# Designing a minibinder for transketolase

The target is transketolase from Tumidithrix elongata.

Target sequence: MLAVSTLSVLPTKVYAHEVEVSGDVGGLIHLEPNDNPVAGKPTQVWIALTKRGGEIIPLEQCDCILEVRTKPFRLSSVPIFPTLKPTSAERYRGIPGAEVIFPHIGRYELQLSGKPKAGADFSPFVLNFEVTVATGRG

Starting binder sequence: NKLKIVKEIYEEFQKNPELYDEYLDKLEEYGYTGADEFREEAKDMTEEEKKSFFEDMVEILLAFLSQ

All structures here are computer predictions, and every effect on binding is judged from those models rather than measured.

## Helices 3 and 4 beside the target's Tyr92

The first mutant, F38L+E41Y+M57Q, is predicted to boost binding over the starting design and becomes the baseline. In the binder's helix 3, Glu41 only grazes the target's Arg91, whereas Tyr41 lies against the target's Ile56, Tyr92 and Arg93 and forms hydrogen bonds involving the Arg93 backbone. Tyrosine suits such a site, offering both a broad ring and a polar tip. Leu38 reaches the target's Gly54, which Phe38 does not, and Gln57 in helix 4 replaces methionine's nonpolar contact with the target's Tyr92 with a hydrogen bond. The three mutations share the credit.

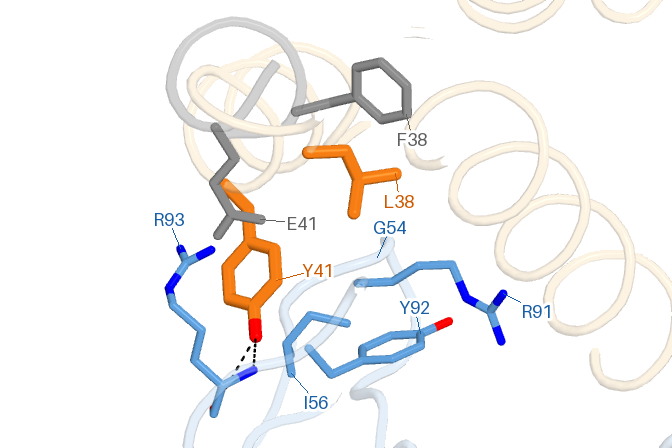
E41Y and F38L near the target's Gly54, Ile56 and Arg91 to Arg93, with old side chains in gray, new ones in orange and target residues in blue. Throughout, dashed lines are the polar contacts of just the one model drawn; some don't hold up in repeat predictions, and the text doesn't count them.

E37I+Q57E+I60V is predicted to diminish binding sharply, and the baseline stands. The mutant has no reliable docked position, so only the old contacts can guide us. The binder's Glu37 has no steady partner, but its Gln57 bonds to the target's Tyr92 and its Ile60 rests on the target's Val19 and Leu28. A new charge at 57 or a shorter side chain at 60 could be responsible.

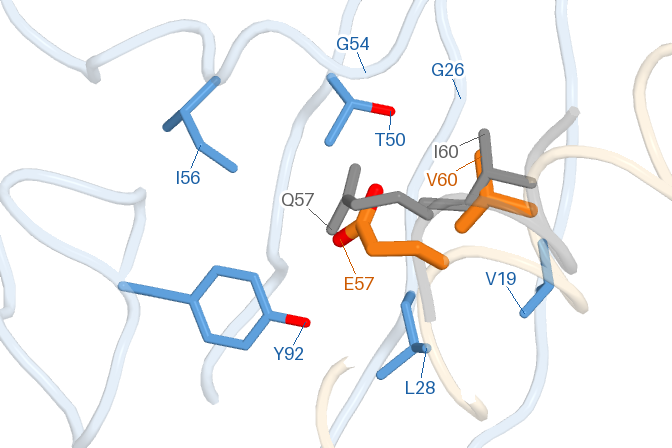
I60V and Q57E with the target's Val19, Leu28, Thr50 and Tyr92.

## The loop at the target's Gly53 and its surroundings

With K7E+G34D, the model predicts a boost in binding, and both mutations are carried forward. The binder's Gly34 only brushes the target's Gly53, while Asp34 makes a backbone-to-backbone hydrogen bond with it. Aspartate is less flexible than glycine and may hold the loop in a suitable shape. Position 7 has no steady target contact before or after, though an indirect contribution remains possible.

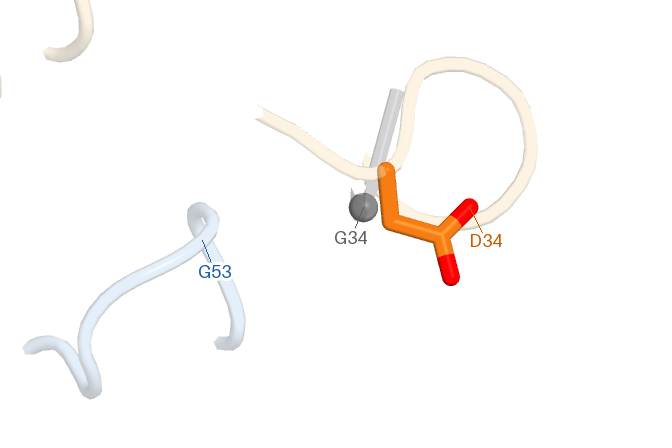
G34D beside the target's Gly53.

Y41V is predicted to destabilize the complex severely and is discarded. No dependable binding arrangement emerges. Valine is short and has no hydroxyl, so it probably cannot span the target's Ile56, Tyr92 and Arg93 as the binder's Tyr41 does. Because the mutation comes alone, the loss can be assigned to this position.

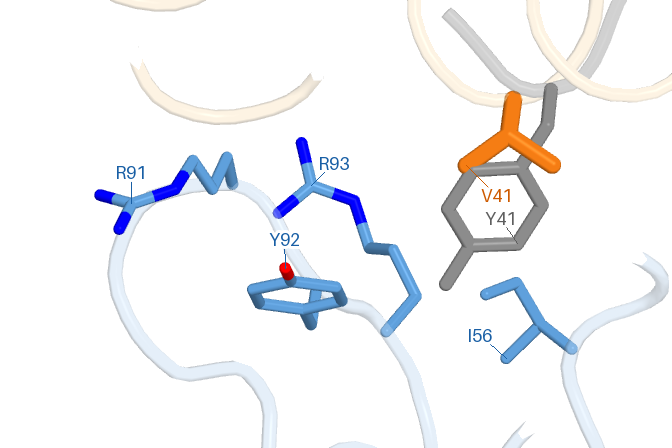
Y41V with the target's Ile56, Arg91, Tyr92 and Arg93.

T33V is predicted to stabilize the complex and joins the baseline. The binder's Thr33 hydrogen-bonds to the backbone of the target's Gly53, whereas the similarly shaped but nonpolar valine hardly meets it. The bond from the binder's Gln57 to the target's Tyr92 also disappears. These contacts do not explain the gain, but they show that a hydrogen bond can be expendable.

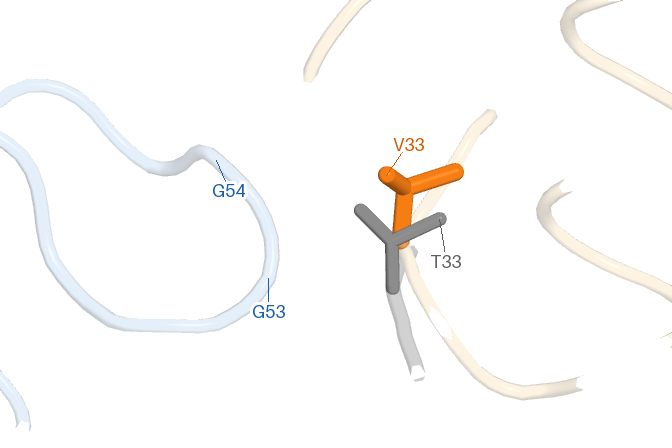
T33V near the target's Gly53 and Gly54.

## Helix 1 and the main contact face

L3I is also predicted to boost binding, so it is kept. Neither leucine nor isoleucine at this helix 1 position touches the target steadily. Elsewhere, the binder's Gln57 now settles against the target's Gly54 and hydrogen-bonds to its backbone. A small adjustment within the binder may have reached the interface.

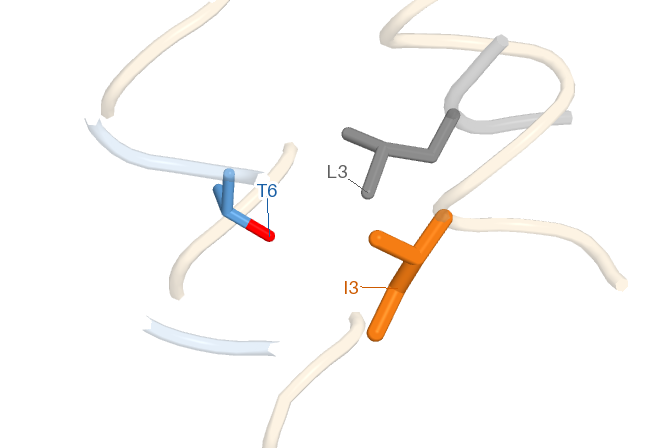
L3I with the target's Thr6.

For F53E+L62M+Q67V, the prediction is a strongly destabilized complex, and the baseline is retained. The model cannot place this mutant with confidence. The binder's Phe53 normally nestles against the target's Ile56, Arg91 and Tyr92, and exchanging that ring for a carboxylate is the likeliest cause. The other mutations may contribute, since the binder's Leu62 skims the target's Leu10 and its Gln67 contacts the target's Val21.

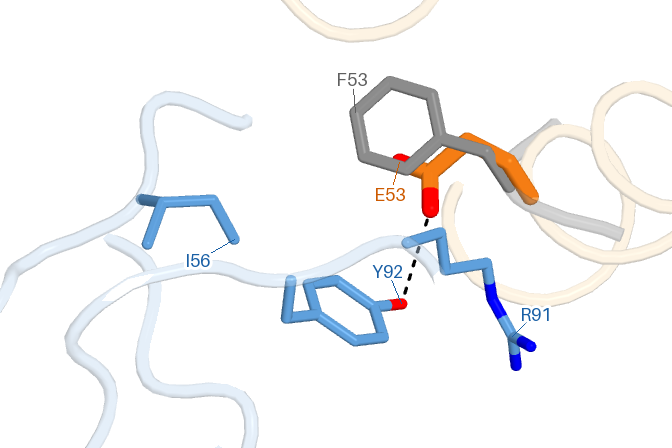
F53E with the target's Ile56, Arg91 and Tyr92.

L38Q is predicted to diminish binding and is not kept. Like leucine, the binder's Gln38 sits against the target's Gly54, and it adds a hydrogen bond to that backbone. However, the binder's Gln57 gives up Gly54 and bonds to the target's Thr50 and Tyr92 instead. The two glutamines may compete for one site, and burying another polar group may cost more than its bond repays.

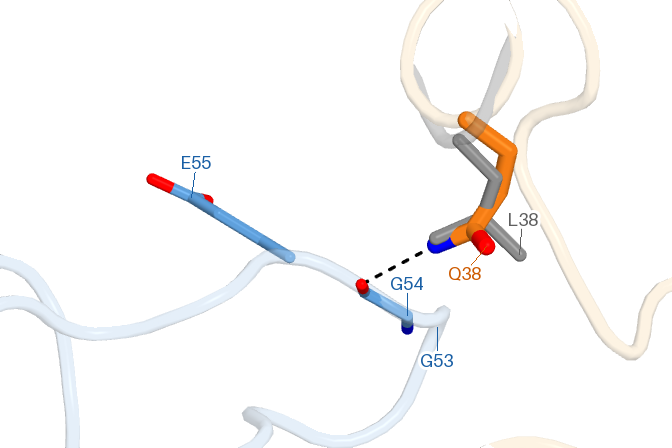
L38Q beside the target's Gly53, Gly54 and Glu55.

## Along helix 4 and its neighbors

E11Y+S52D+F64G is predicted to diminish binding greatly, leaving the baseline unchanged. The binder's Phe64 covers the target's Val21, Asp24, Val25, Gly26 and Arg52, while glycine keeps only a faint touch on Val21. Glycine also tends to weaken helices, making F64G the main suspect. The binder's Asp52 adds a salt bridge to the target's Arg91, which Ser52 simply leans on, but this does not rescue the mutant. Position 11 stays out of steady contact.

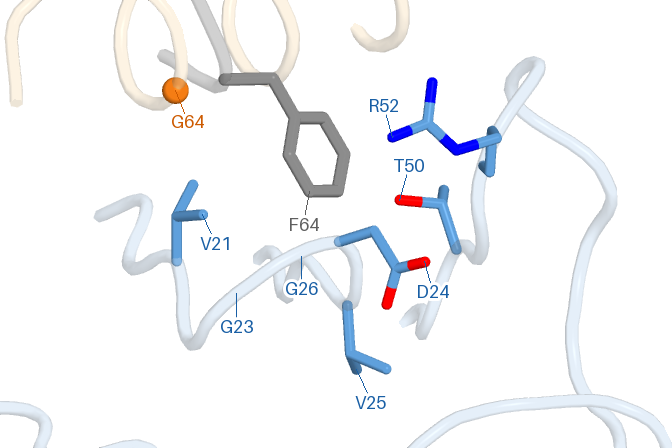
F64G with the target's Val21, Gly23 to Gly26 and Arg52.

A large loss of binding is predicted for Y41T+E59K, which is set aside. The binder's Lys59 keeps glutamate's contact with the target's Tyr15 and gains a salt bridge to the target's Glu18. Thr41, however, scarcely reaches the target's Ile56 and loses the tyrosine's hold on Tyr92 and Arg93. The binder's Phe53 and Gln57 also let go of the target's Ile56 and Gly54, respectively. Given the valine result, the short side chain at 41 probably dominates.

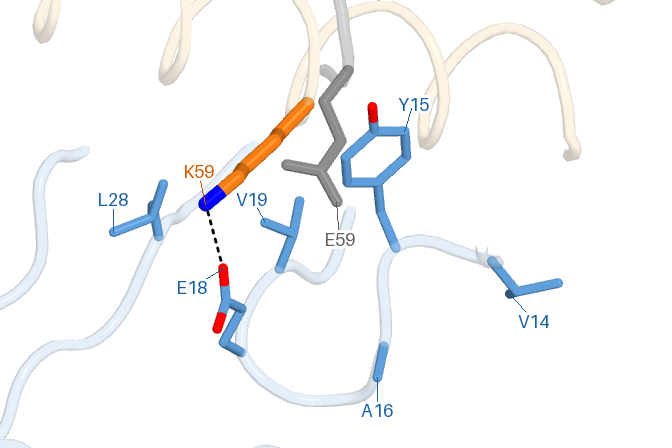
E59K with the target's Tyr15, Glu18 and Val19.

V58I is predicted to destabilize the complex markedly, so valine stays. Neither residue makes steady contact with the target. The binder's neighboring Gln57 moves from the target's Gly54 to Tyr92, and its Gln67 gains a bond to the backbone of the target's Gly23. The added bulk may shift helix 4, although the contacts do not account for so large an effect.

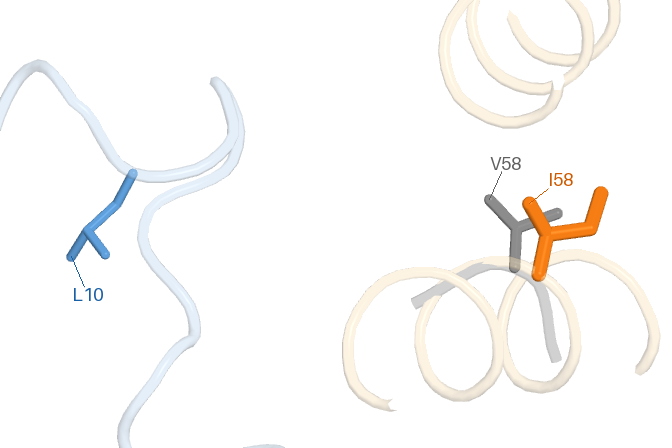
V58I with the target's Leu10.

Y10F+D34Q+E55D is predicted to diminish binding substantially and is dropped. The binder's Tyr10 touches the target's Leu10, whereas Phe10 touches the target's Lys13. Gln34 preserves the backbone bond to the target's Gly53, and binder position 55 has no steady partner in either form. The binder's Gln57 again leaves the target's Gly54, but nothing identifies which mutation does the damage.

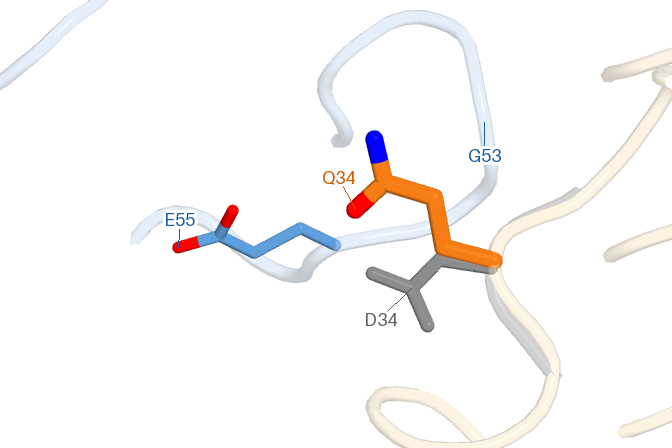
D34Q near the target's Gly53 and Glu55.

## Helix 3 and the two ends of helix 4

Y41E, which restores the starting residue, is predicted to destabilize the complex greatly and is rejected. The binder's Glu41 still meets the target's Ile56 but loses tyrosine's contacts with Tyr92 and Arg93, hydrogen bonds included. The binder's Phe53 also separates from the target's Ile56, and its Gln57 from the target's Gly54. Opposite charge to the nearby arginines is apparently no substitute for a ring that fills the site.

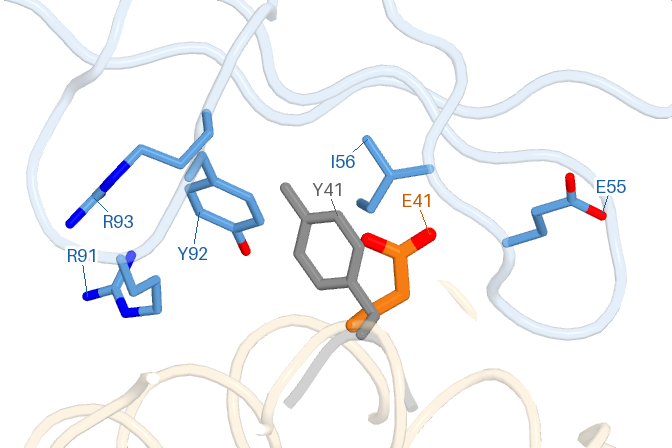
Y41E with the target's Ile56, Arg91, Tyr92 and Arg93.

Y32F+E37I+F64M is predicted to stabilize the complex and becomes the new baseline. In the current model the binder's Glu37 lies against the target's Glu55, and isoleucine keeps that contact without the like-charge repulsion. The binder's Met64 covers the target's Val21, Asp24 and Val25, giving up Gly26 and Arg52, while its Ile60 picks up Gly26. Binder position 32 only grazes the target's Gly53 either way. Charge relief is a plausible but unproven explanation, and the result suggests that E37I was not the main problem in E37I+Q57E+I60V.

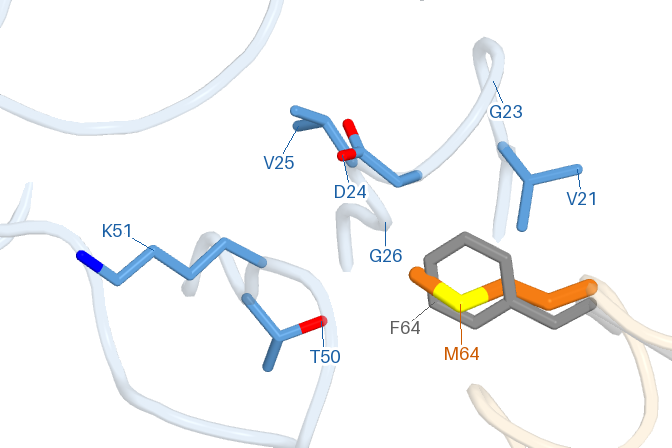
F64M with the target's Val21, Asp24, Val25 and Gly26.

The model predicts that L38M+Y41R+M64I will diminish binding steeply, and the mutant goes no further. It yields no trustworthy complex. All three mutations alter contacting residues: the binder's Leu38 at the target's Gly54, Met64 at the target's Val21 patch, and Tyr41. Arginine at 41 removes the ring and would bring positive charge toward the target's Arg91 and Arg93, a likely liability, though it is not tested alone.

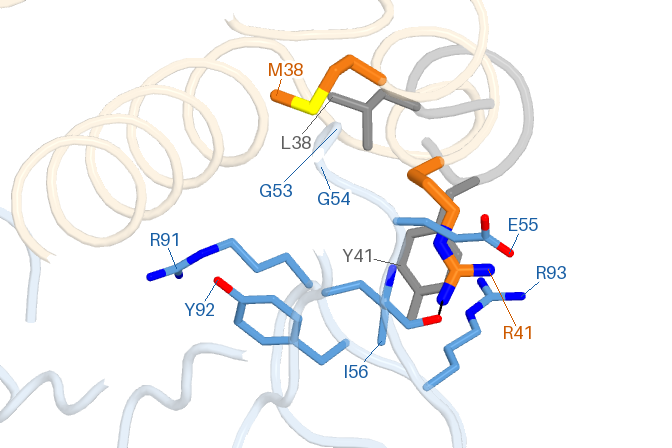
Y41R and L38M with the target's Gly54, Ile56 and Arg91 to Arg93.

## Around the target's Arg91, and helix 2

K4E+S52A is predicted to leave binding essentially unchanged, so the baseline stays. Binder position 4 has no steady target contact with either charge. Ala52 loses serine's contact with the target's Arg91, which suggests that this contact matters little.

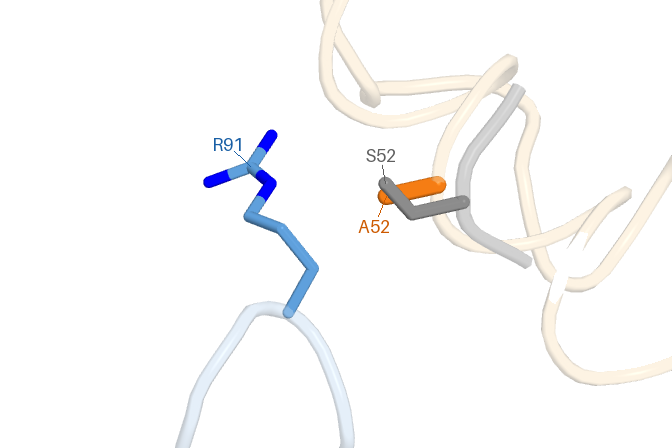
S52A beside the target's Arg91.

Y41E+M45E+D56V is predicted to destabilize the complex heavily and is not adopted. The binder's Glu41 manages a hydrogen bond to the backbone of the target's Ile56 but loses Tyr92 and Arg93. Glu45 adds a salt bridge to the target's Arg91, where methionine only makes contact. Val56 stays on the target's Leu28 but forfeits aspartate's salt bridge to Arg91 and hydrogen bond to Tyr92, and the binder's Phe53 leaves the target's Ile56 and Tyr92. Y41E already causes a large predicted loss alone, so the other mutations are hard to judge.

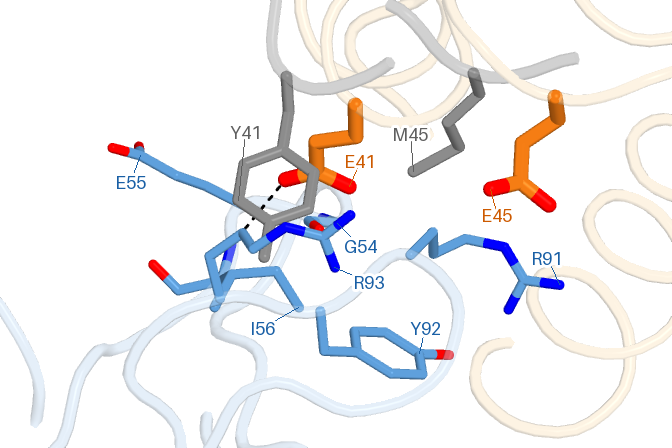
Y41E and M45E with the target's Ile56, Arg91, Tyr92 and Arg93.

Y23M is predicted to have little effect on binding and is not carried forward. This position in the binder's helix 2 makes no steady target contact as tyrosine or methionine, consistent with the neutral result.

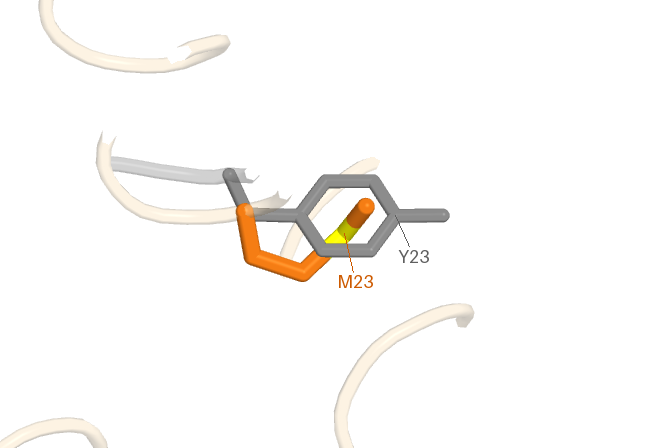
Y23M, with no target residue close enough to be drawn.

## The resulting interface

The best design is the baseline established by Y32F+E37I+F64M. Relative to the start, it carries L3I+K7E+Y32F+T33V+G34D+E37I+F38L+E41Y+M57Q+F64M. It is predicted to bind far better, with a confidently modelled interface.

Final binder sequence: NKIKIVEEIYEEFQKNPELYDEYLDKLEEYGFVDADILREYAKDMTEEEKKSFFEDQVEILLAMLSQ

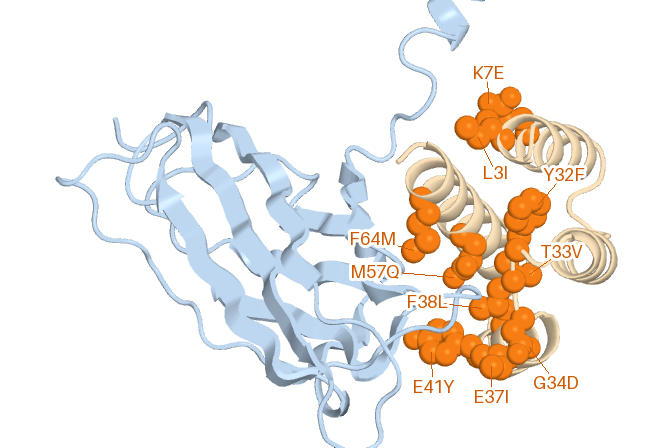
The whole final complex, with the target in pale blue, the binder in pale orange and side chains that differ from the start as orange spheres.

Most clearly, the predictions favor tyrosine at binder position 41, covering the target's Ile56 and Tyr92 and hydrogen-bonding with Arg93. Beside it, the favored design has the aromatic Phe53 against the target's Ile56, Arg91 and Tyr92, and the acidic Asp56 bonded to Arg91 and Tyr92. Further along helix 4, the models favor substantial nonpolar side chains: Ile60 on the target's Val19, Gly26 and Leu28, and methionine or phenylalanine at 64 on its Val21, Asp24 and Val25. Support for positions 53, 56, 60 and 64 comes only from combined mutations.

Along the target's Gly53 to Glu55 loop, the predictions favor a backbone hydrogen bond from the binder's Asp34, nonpolar residues at 33, 37 and 38, and Gln57 bonded to the backbone of the target's Gly54.

They argue against short or charged replacements for the binder's Tyr41, glutamine at 38 and isoleucine at 58, and less certainly against a charge at 53 or glycine at 64. In these models, a new salt bridge never makes up for losing a well-seated large side chain.